# A helical minibinder against rat S100-A6

The starting design is a 73-residue minibinder with four helices, set against rat protein S100-A6, a small calcium-binding protein. Nothing here is measured in a lab: the structures and the effect of every replacement are computed predictions.

Target sequence: MACPLDQAIGLLVAIFHKYSGKEGDKHTLSKKELKELIQKELTIGAKLQDAEIARLMDDLDRNKDQEVNFQEYVAFLGALALIYNEALK

Starting binder sequence: SPPSSALAAITERNIPPFVSSARLILFYYKRNPGEVSERAKDILREMRDIFRKSKNPDAKELAKDIEAFLAAL

Here is the predicted structure of the unmutated complex.
């Protein structure tokens, strides 16, 4: 069994590919795939509506191709983690 | 706890993911205002101040939304 941090990194990667692999380009998240990922994998996001998901995607989609790549996804989660870390102080 | 200058510096280097993450948190708190602790209010105020100073228009709009939310509590 891998060490807990190895497991966390592995899950972060695996969850991205679980949702990006469902349709179309298997290396990016569509709006529908991002919605499912946020709603199913983040408790904080479970009740988000389509309009709210669209706003999050607009924030993340820096090259305006209507997709979220792995780098953007990791940056988003990293920002979320940094905000959570401040809440613990 | 006092505001973190490290969070401000990191946020300013890459605004879009912090706008998105803070917006997600704000969407959650709007549905769950009773869960907003005093510490969470401090963090929201810090993020509002960071975003207010940004040239990014989405960040500036989010700062106004955070301020309005805090005022309504």
């Amino acid at each position: 069994m891998a060490c807990p941090l190895d497991q966390a990194i592995g899950l972060l990667v695996a969850i991205f590919h679980k949702y990006s692999g469902k349709e179309g380009d298997k290396h990016t998240l569509s709006k529908k795939e991002l919605k499912e990922l946020i709603q199913k994998e983040l408790t904080i996001g479970a009740k988000l509506q389509d309009a709210e998901i669209a706003r999050l995607m607009d924030d993340l989609d820096r090259n305006k191709d209507q997709e979220v790549n792995f780098q953007e996804y990791v940056a988003f989660l990293g920002a979320l983690a940094l905000i959570y870390n401040e809440a613990l102080k | 706890s006092p505001p973190s200058s490290a969070l401000a510096a990191i946020t300013e280097r890459n605004i879009p993911p912090f706008v998105s993450s803070a917006r997600l948190i704000l969407f959650y708190y709007k549905r769950n205002p009773g869960e907003v602790s005093e510490r969470a209010k401090d963090i929201l105020r810090e993020m509002r101040d960071i975003f207010r100073k940004s040239k990014n228009p989405d960040a500036k709009e989010l700062a106004k939304d955070i301020e309005a939310f805090l005022a309504a509590l």

The binder's second helix lies along a largely hydrophobic surface formed by target Ile44, Leu48, Leu56, Leu60, Phe76, Ala79, Leu80 and Ile83. Its first and third helices meet the target's C-terminal end around Glu86, while its fourth passes near target Asp59. Each step alters the running best and is compared with it.

## The second helix and its neighbours

Step 1 changes binder Pro16 to Ser and Phe27 to Lys, and the design ranks far worse. Pro16 rests against target Arg62, whereas serine only grazes target Asp59. Farther along the helix, Phe27 covers target Leu48, Glu52 and Leu56; lysine forms a salt bridge with Glu52 but no longer reaches Leu56. This step alone cannot divide the blame, and neither replacement is kept.

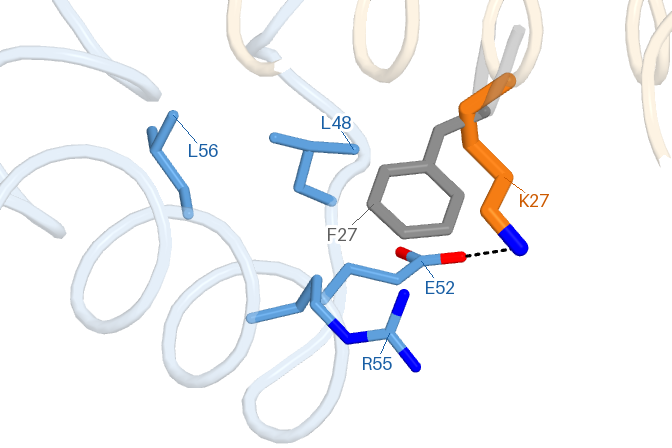
Binder Phe27 to Lys beside target Leu48, Glu52, Arg55 and Leu56, with the old side chain gray, the new one orange and target residues blue. The close-ups each come from a single predicted structure, whose polar contacts are dashed; only those that persist from model to model count as bonds in the text.

In step 2, binder Ala22 to Lys and Ile43 to Lys make the design far less likely to bind, by the model. Lys22 lies against target Ile83, which alanine hardly reaches. Lys43, on the third helix, pairs with target Glu86 but gives up isoleucine's contact with Ala87. Binder Leu7, Phe18 and Ile25 also lose some packing. Two charges at the edge of a nonpolar patch may cost more than a salt bridge returns. Both are dropped.

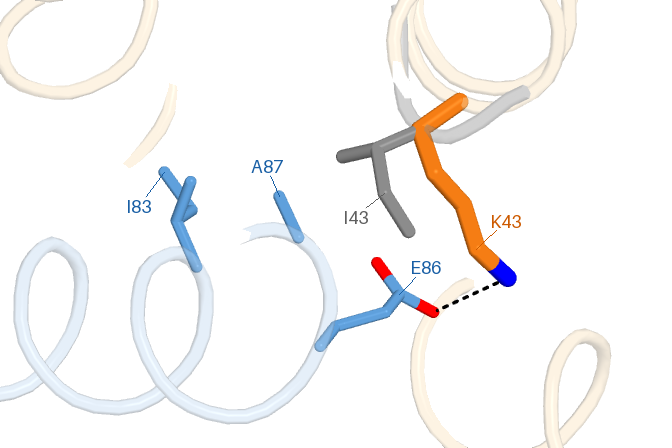
Binder Ile43 to Lys near target Ile83, Glu86 and Ala87.

Step 3 pairs binder Ser1 to Asp with Ser20 to Lys, and predicted affinity decreases. Ser1 hydrogen-bonds to the backbone of target Lys89, while aspartate finds no lasting partner. Ser20 fits against target Asp59, Leu60 and Phe76; lysine exchanges the Asp59 contact for Leu56. That leaves a long, charged side chain among hydrophobic residues, a plausible penalty, though either replacement could be responsible. The starting design stays.

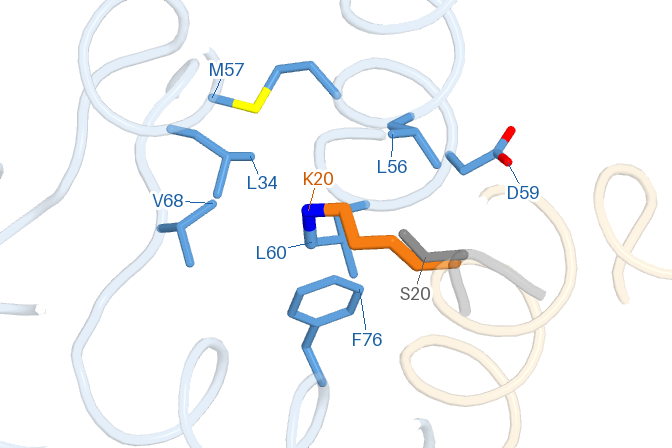
Binder Ser20 to Lys among target residues including Leu56, Asp59, Leu60 and Phe76.

With binder Pro17 to Tyr and Ser21 to Phe, step 4 ranks far worse. Beforehand, Pro17 touches target Ala75, and Ser21 nestles against target Phe76, Ala79 and Leu80, with hydrogen bonds to the target backbone. Afterward, the binder cannot be placed reliably, so no new contacts can be read. The helices probably approach too closely here to admit both rings, and the pair is discarded.

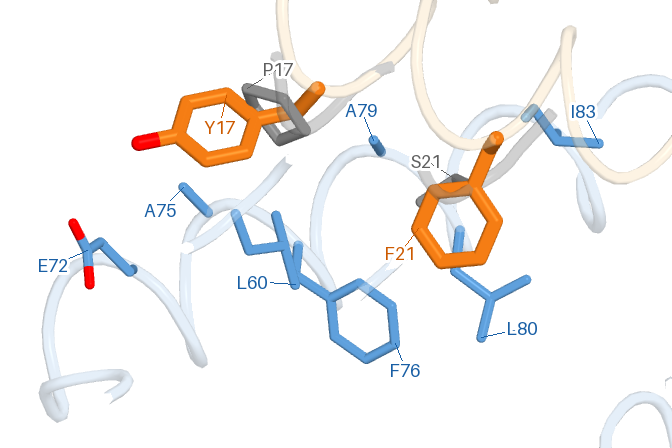
Binder Pro17 to Tyr and Ser21 to Phe, with target residues including Ala75, Phe76, Ala79 and Leu80.

## The target's C-terminal end

Step 5 changes only binder Arg39 to Asn, and the design is predicted to bind more weakly. Arginine makes a salt bridge with target Glu86, lies along Ala87 and Lys89, and hydrogen-bonds to the nearby backbone. Asparagine still bonds to that stretch of backbone but has neither the salt bridge nor the packing. Charge and reach therefore seem to matter beyond hydrogen bonding. Arg39 stays.

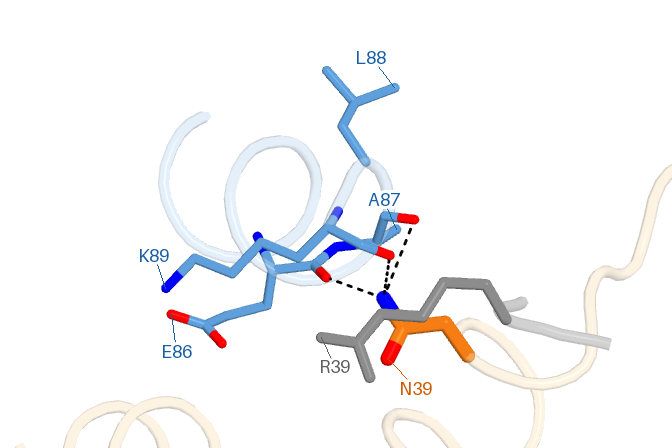
Binder Arg39 to Asn beside target Glu86, Ala87, Leu88 and Lys89.

In step 6, binder Ala22 to Leu and Ile43 to Val give a design that ranks better. Leu22 only brushes target Ile83, as alanine does, and Val43 keeps isoleucine's contacts with target Glu86 and Ala87. Elsewhere, binder Ile10 now meets target Leu82 and binder Ile25 meets target Tyr84, while binder Arg31 and Arg39 lose hydrogen bonding to the target backbone. The helices may settle a little differently, but the replaced residues' own contacts do not explain the gain. Both replacements enter the running best.

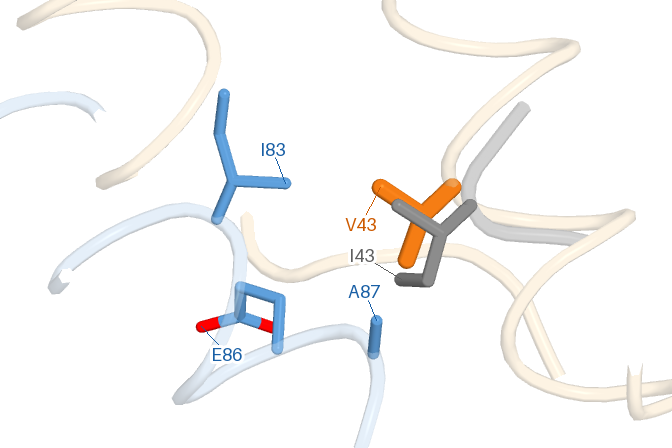
Binder Ile43 to Val next to target Ile83, Glu86 and Ala87.

## The acidic patch beside the fourth helix

Step 7 takes binder Asp58 to Asn, and predicted affinity increases. The binder's aspartate sits close to target Asp59, putting negative charges side by side. Asparagine is nearly the same size but neutral, and its amide hydrogen-bonds to target Asp58 and Asp59. With no other contact changing, the likely explanation is that repulsion has become attraction. Asn58 is carried forward.

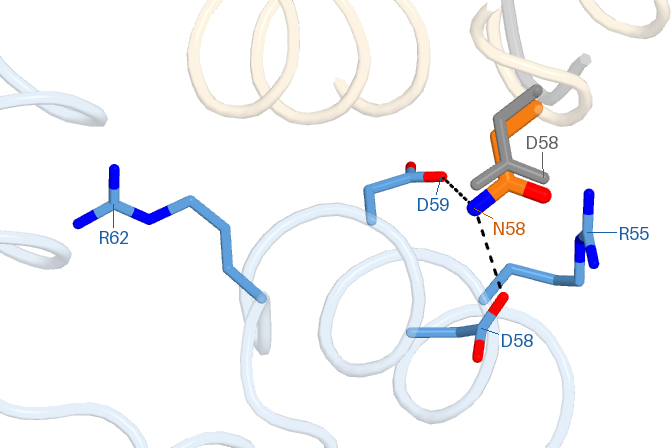
Binder Asp58 to Asn facing target Arg55, Asp58, Asp59 and Arg62.

## The hydrophobic face

Binder Ile25 to Tyr, in step 8, ranks slightly worse. Isoleucine contacts target Leu80, Ile83 and Tyr84. Tyrosine keeps the first two, trades Tyr84 for Ile44 and adds a hydrogen bond to the Leu80 backbone. Further contacts appear elsewhere, so the small decline has no evident structural cause. The running best keeps Ile25.

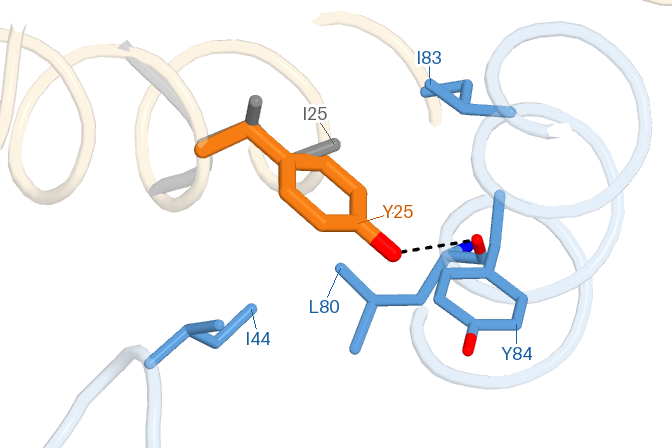
Binder Ile25 to Tyr among target Ile44, Leu80, Ile83 and Tyr84.

Step 9 combines binder Phe18 to Val with Ser21 to Tyr, and the model finds binding far less likely. Phe18 normally spreads over target Ala79, Leu82 and Ile83, next to the close fit of binder Ser21. The variant has no dependable bound arrangement and is set aside. As in step 4, a ring at position 21 accompanies this result, which suggests crowding, although removing the Phe18 ring may also contribute.

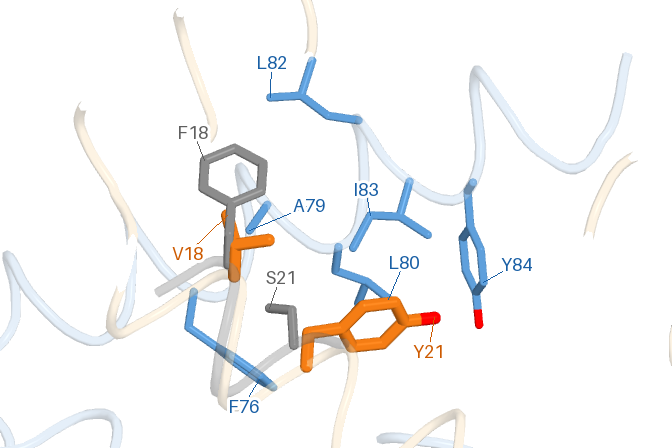
Binder Phe18 to Val and Ser21 to Tyr, with target residues including Phe76, Ala79, Leu80, Leu82 and Ile83.

Step 10, binder Leu24 to Glu, ranks far worse. Leucine sits amid target Ile44, Leu48, Leu56 and Phe76; with glutamate, the binder's position becomes uncertain. Burying a carboxylate there would strip away its water without supplying a polar partner, which probably explains why one replacement is so disruptive. Leu24 is retained.

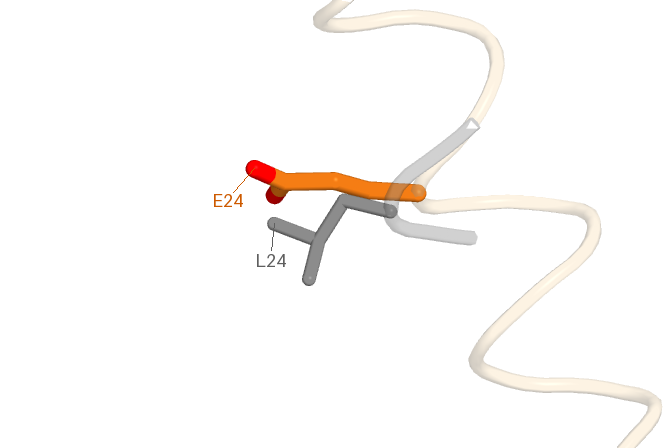
Binder Leu24 to Glu, with the old binder laid onto the new pose and no target residue drawn.

In step 11, binder Phe27 to Lys returns on its own, and predicted affinity decreases sharply. Lysine again loses target Leu56 and pairs with target Glu52, while binder Arg31 loses its own salt bridge to that glutamate. The design thus appears to surrender a nonpolar ring merely to exchange one ion pair for another. This replacement could account for step 1 without the proline change, and it is again rejected.

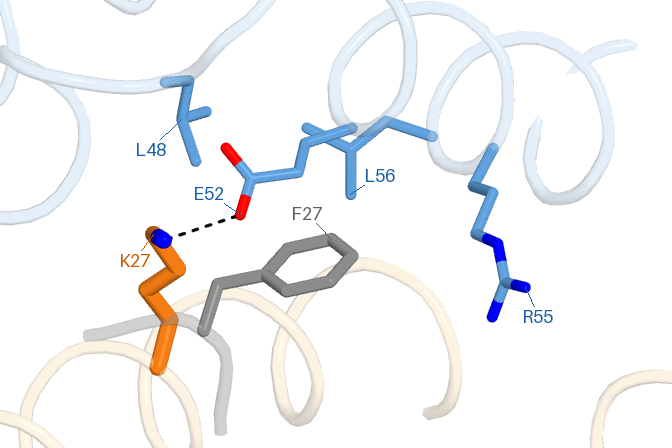
Binder Phe27 to Lys against target Leu48, Glu52, Arg55 and Leu56.

## The polar edges

Step 12 changes binder Arg39 to Trp and Asn58 to His, and binding is predicted to be weaker. Tryptophan leans on target Lys89 and bonds to its backbone, but abandons target Glu86 and Ala87. Histidine keeps a hydrogen bond to target Asp59 and simply rests against target Asp58. The missing Glu86 salt bridge echoes step 5, though histidine's share is unknown. Neither is adopted.

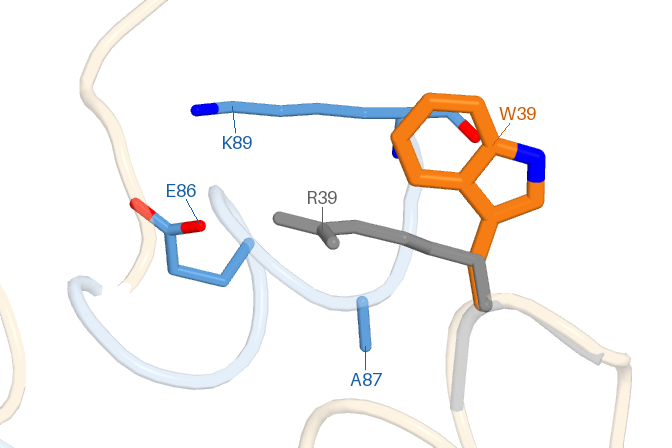
Binder Arg39 to Trp near target Glu86, Ala87 and Lys89.

## Around target Phe76 and its flanks

With binder Ser20 to Ala and Phe27 to Leu, step 13 ranks about the same. Alanine keeps serine's contacts with target Asp59, Leu60 and Phe76, but lacks the hydrogen bond to the target Leu56 backbone seen in the running best. Leucine holds target Leu48 and Glu52 and loses Leu56. Lysine loses that contact too, so its penalty more likely comes from its charge, unless the two replacements here offset each other. The running best is unchanged.

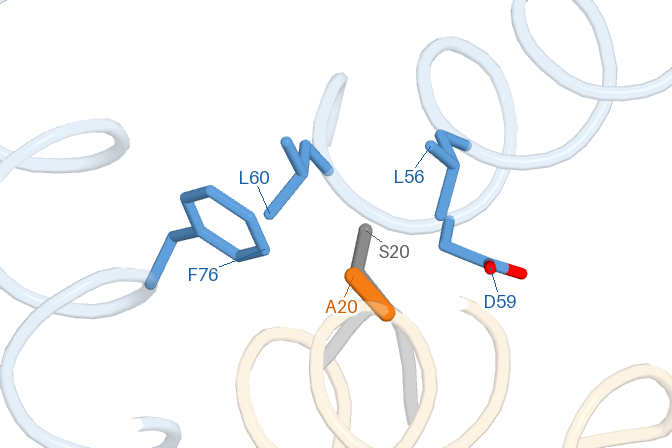
Binder Ser20 to Ala beside target Leu56, Asp59, Leu60 and Phe76.

Step 14 changes binder Leu7 to Phe and Ser21 to Ala, and the design is predicted to bind more tightly. On the first helix, Phe7 keeps leucine's contacts with target Leu82 and Glu86 and extends to Ile83. Ala21 gives up serine's hydrogen bonds but still fits against target Phe76, Ala79 and Leu80. Wider nonpolar coverage, one less buried hydroxyl, or both may explain the gain. Both replacements are kept.

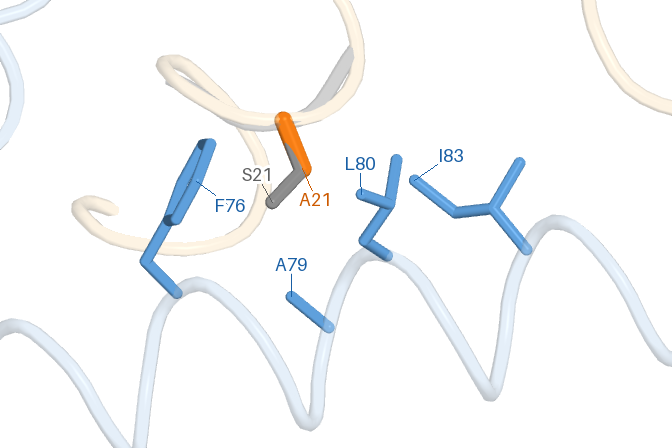
Binder Ser21 to Ala against target Phe76, Ala79, Leu80 and Ile83.

## The whole interface

The overall best design comes from step 14 and ranks far better than the start. It carries Leu7 to Phe, Ser21 to Ala, Ala22 to Leu, Ile43 to Val and Asp58 to Asn.

Final binder sequence: SPPSSAFAAITERNIPPFVSALRLILFYYKRNPGEVSERAKDVLREMRDIFRKSKNPNAKELAKDIEAFLAAL

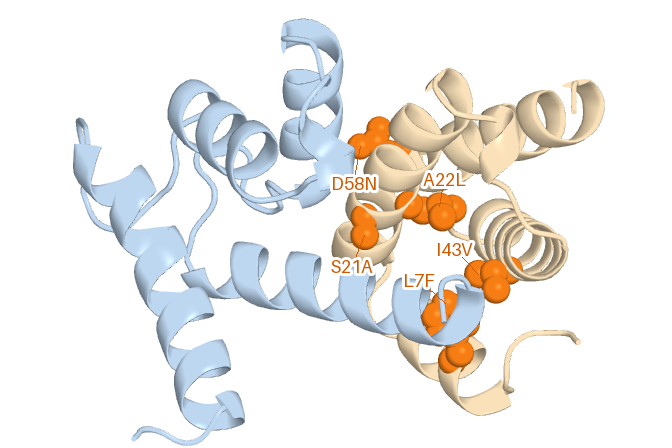
The final complex, with the target pale blue, the binder pale orange and side chains that differ from the start as orange spheres.

Against this target, the predictions favor a nonpolar face on the binder's second helix: Phe18 and Ile25 on the target's C-terminal helix, Leu24 in the central hydrophobic cluster, and phenylalanine or perhaps leucine at 27. Binder positions 20 and 21 appear to need small side chains such as serine or alanine. Nonpolar residues also suit flanking positions 7, 22 and 43, though the evidence for all five of these positions comes from paired replacements.

At the edges, the predictions favor arginine at binder position 39, reaching target Glu86, and a neutral amide at binder position 58, facing the target's aspartates. They argue against glutamate at 24, lysine at 27, an acid at 58 and, probably, aromatic rings at 21. A new salt bridge is not expected to repay putting a charge where the binder has a well-packed hydrophobic residue.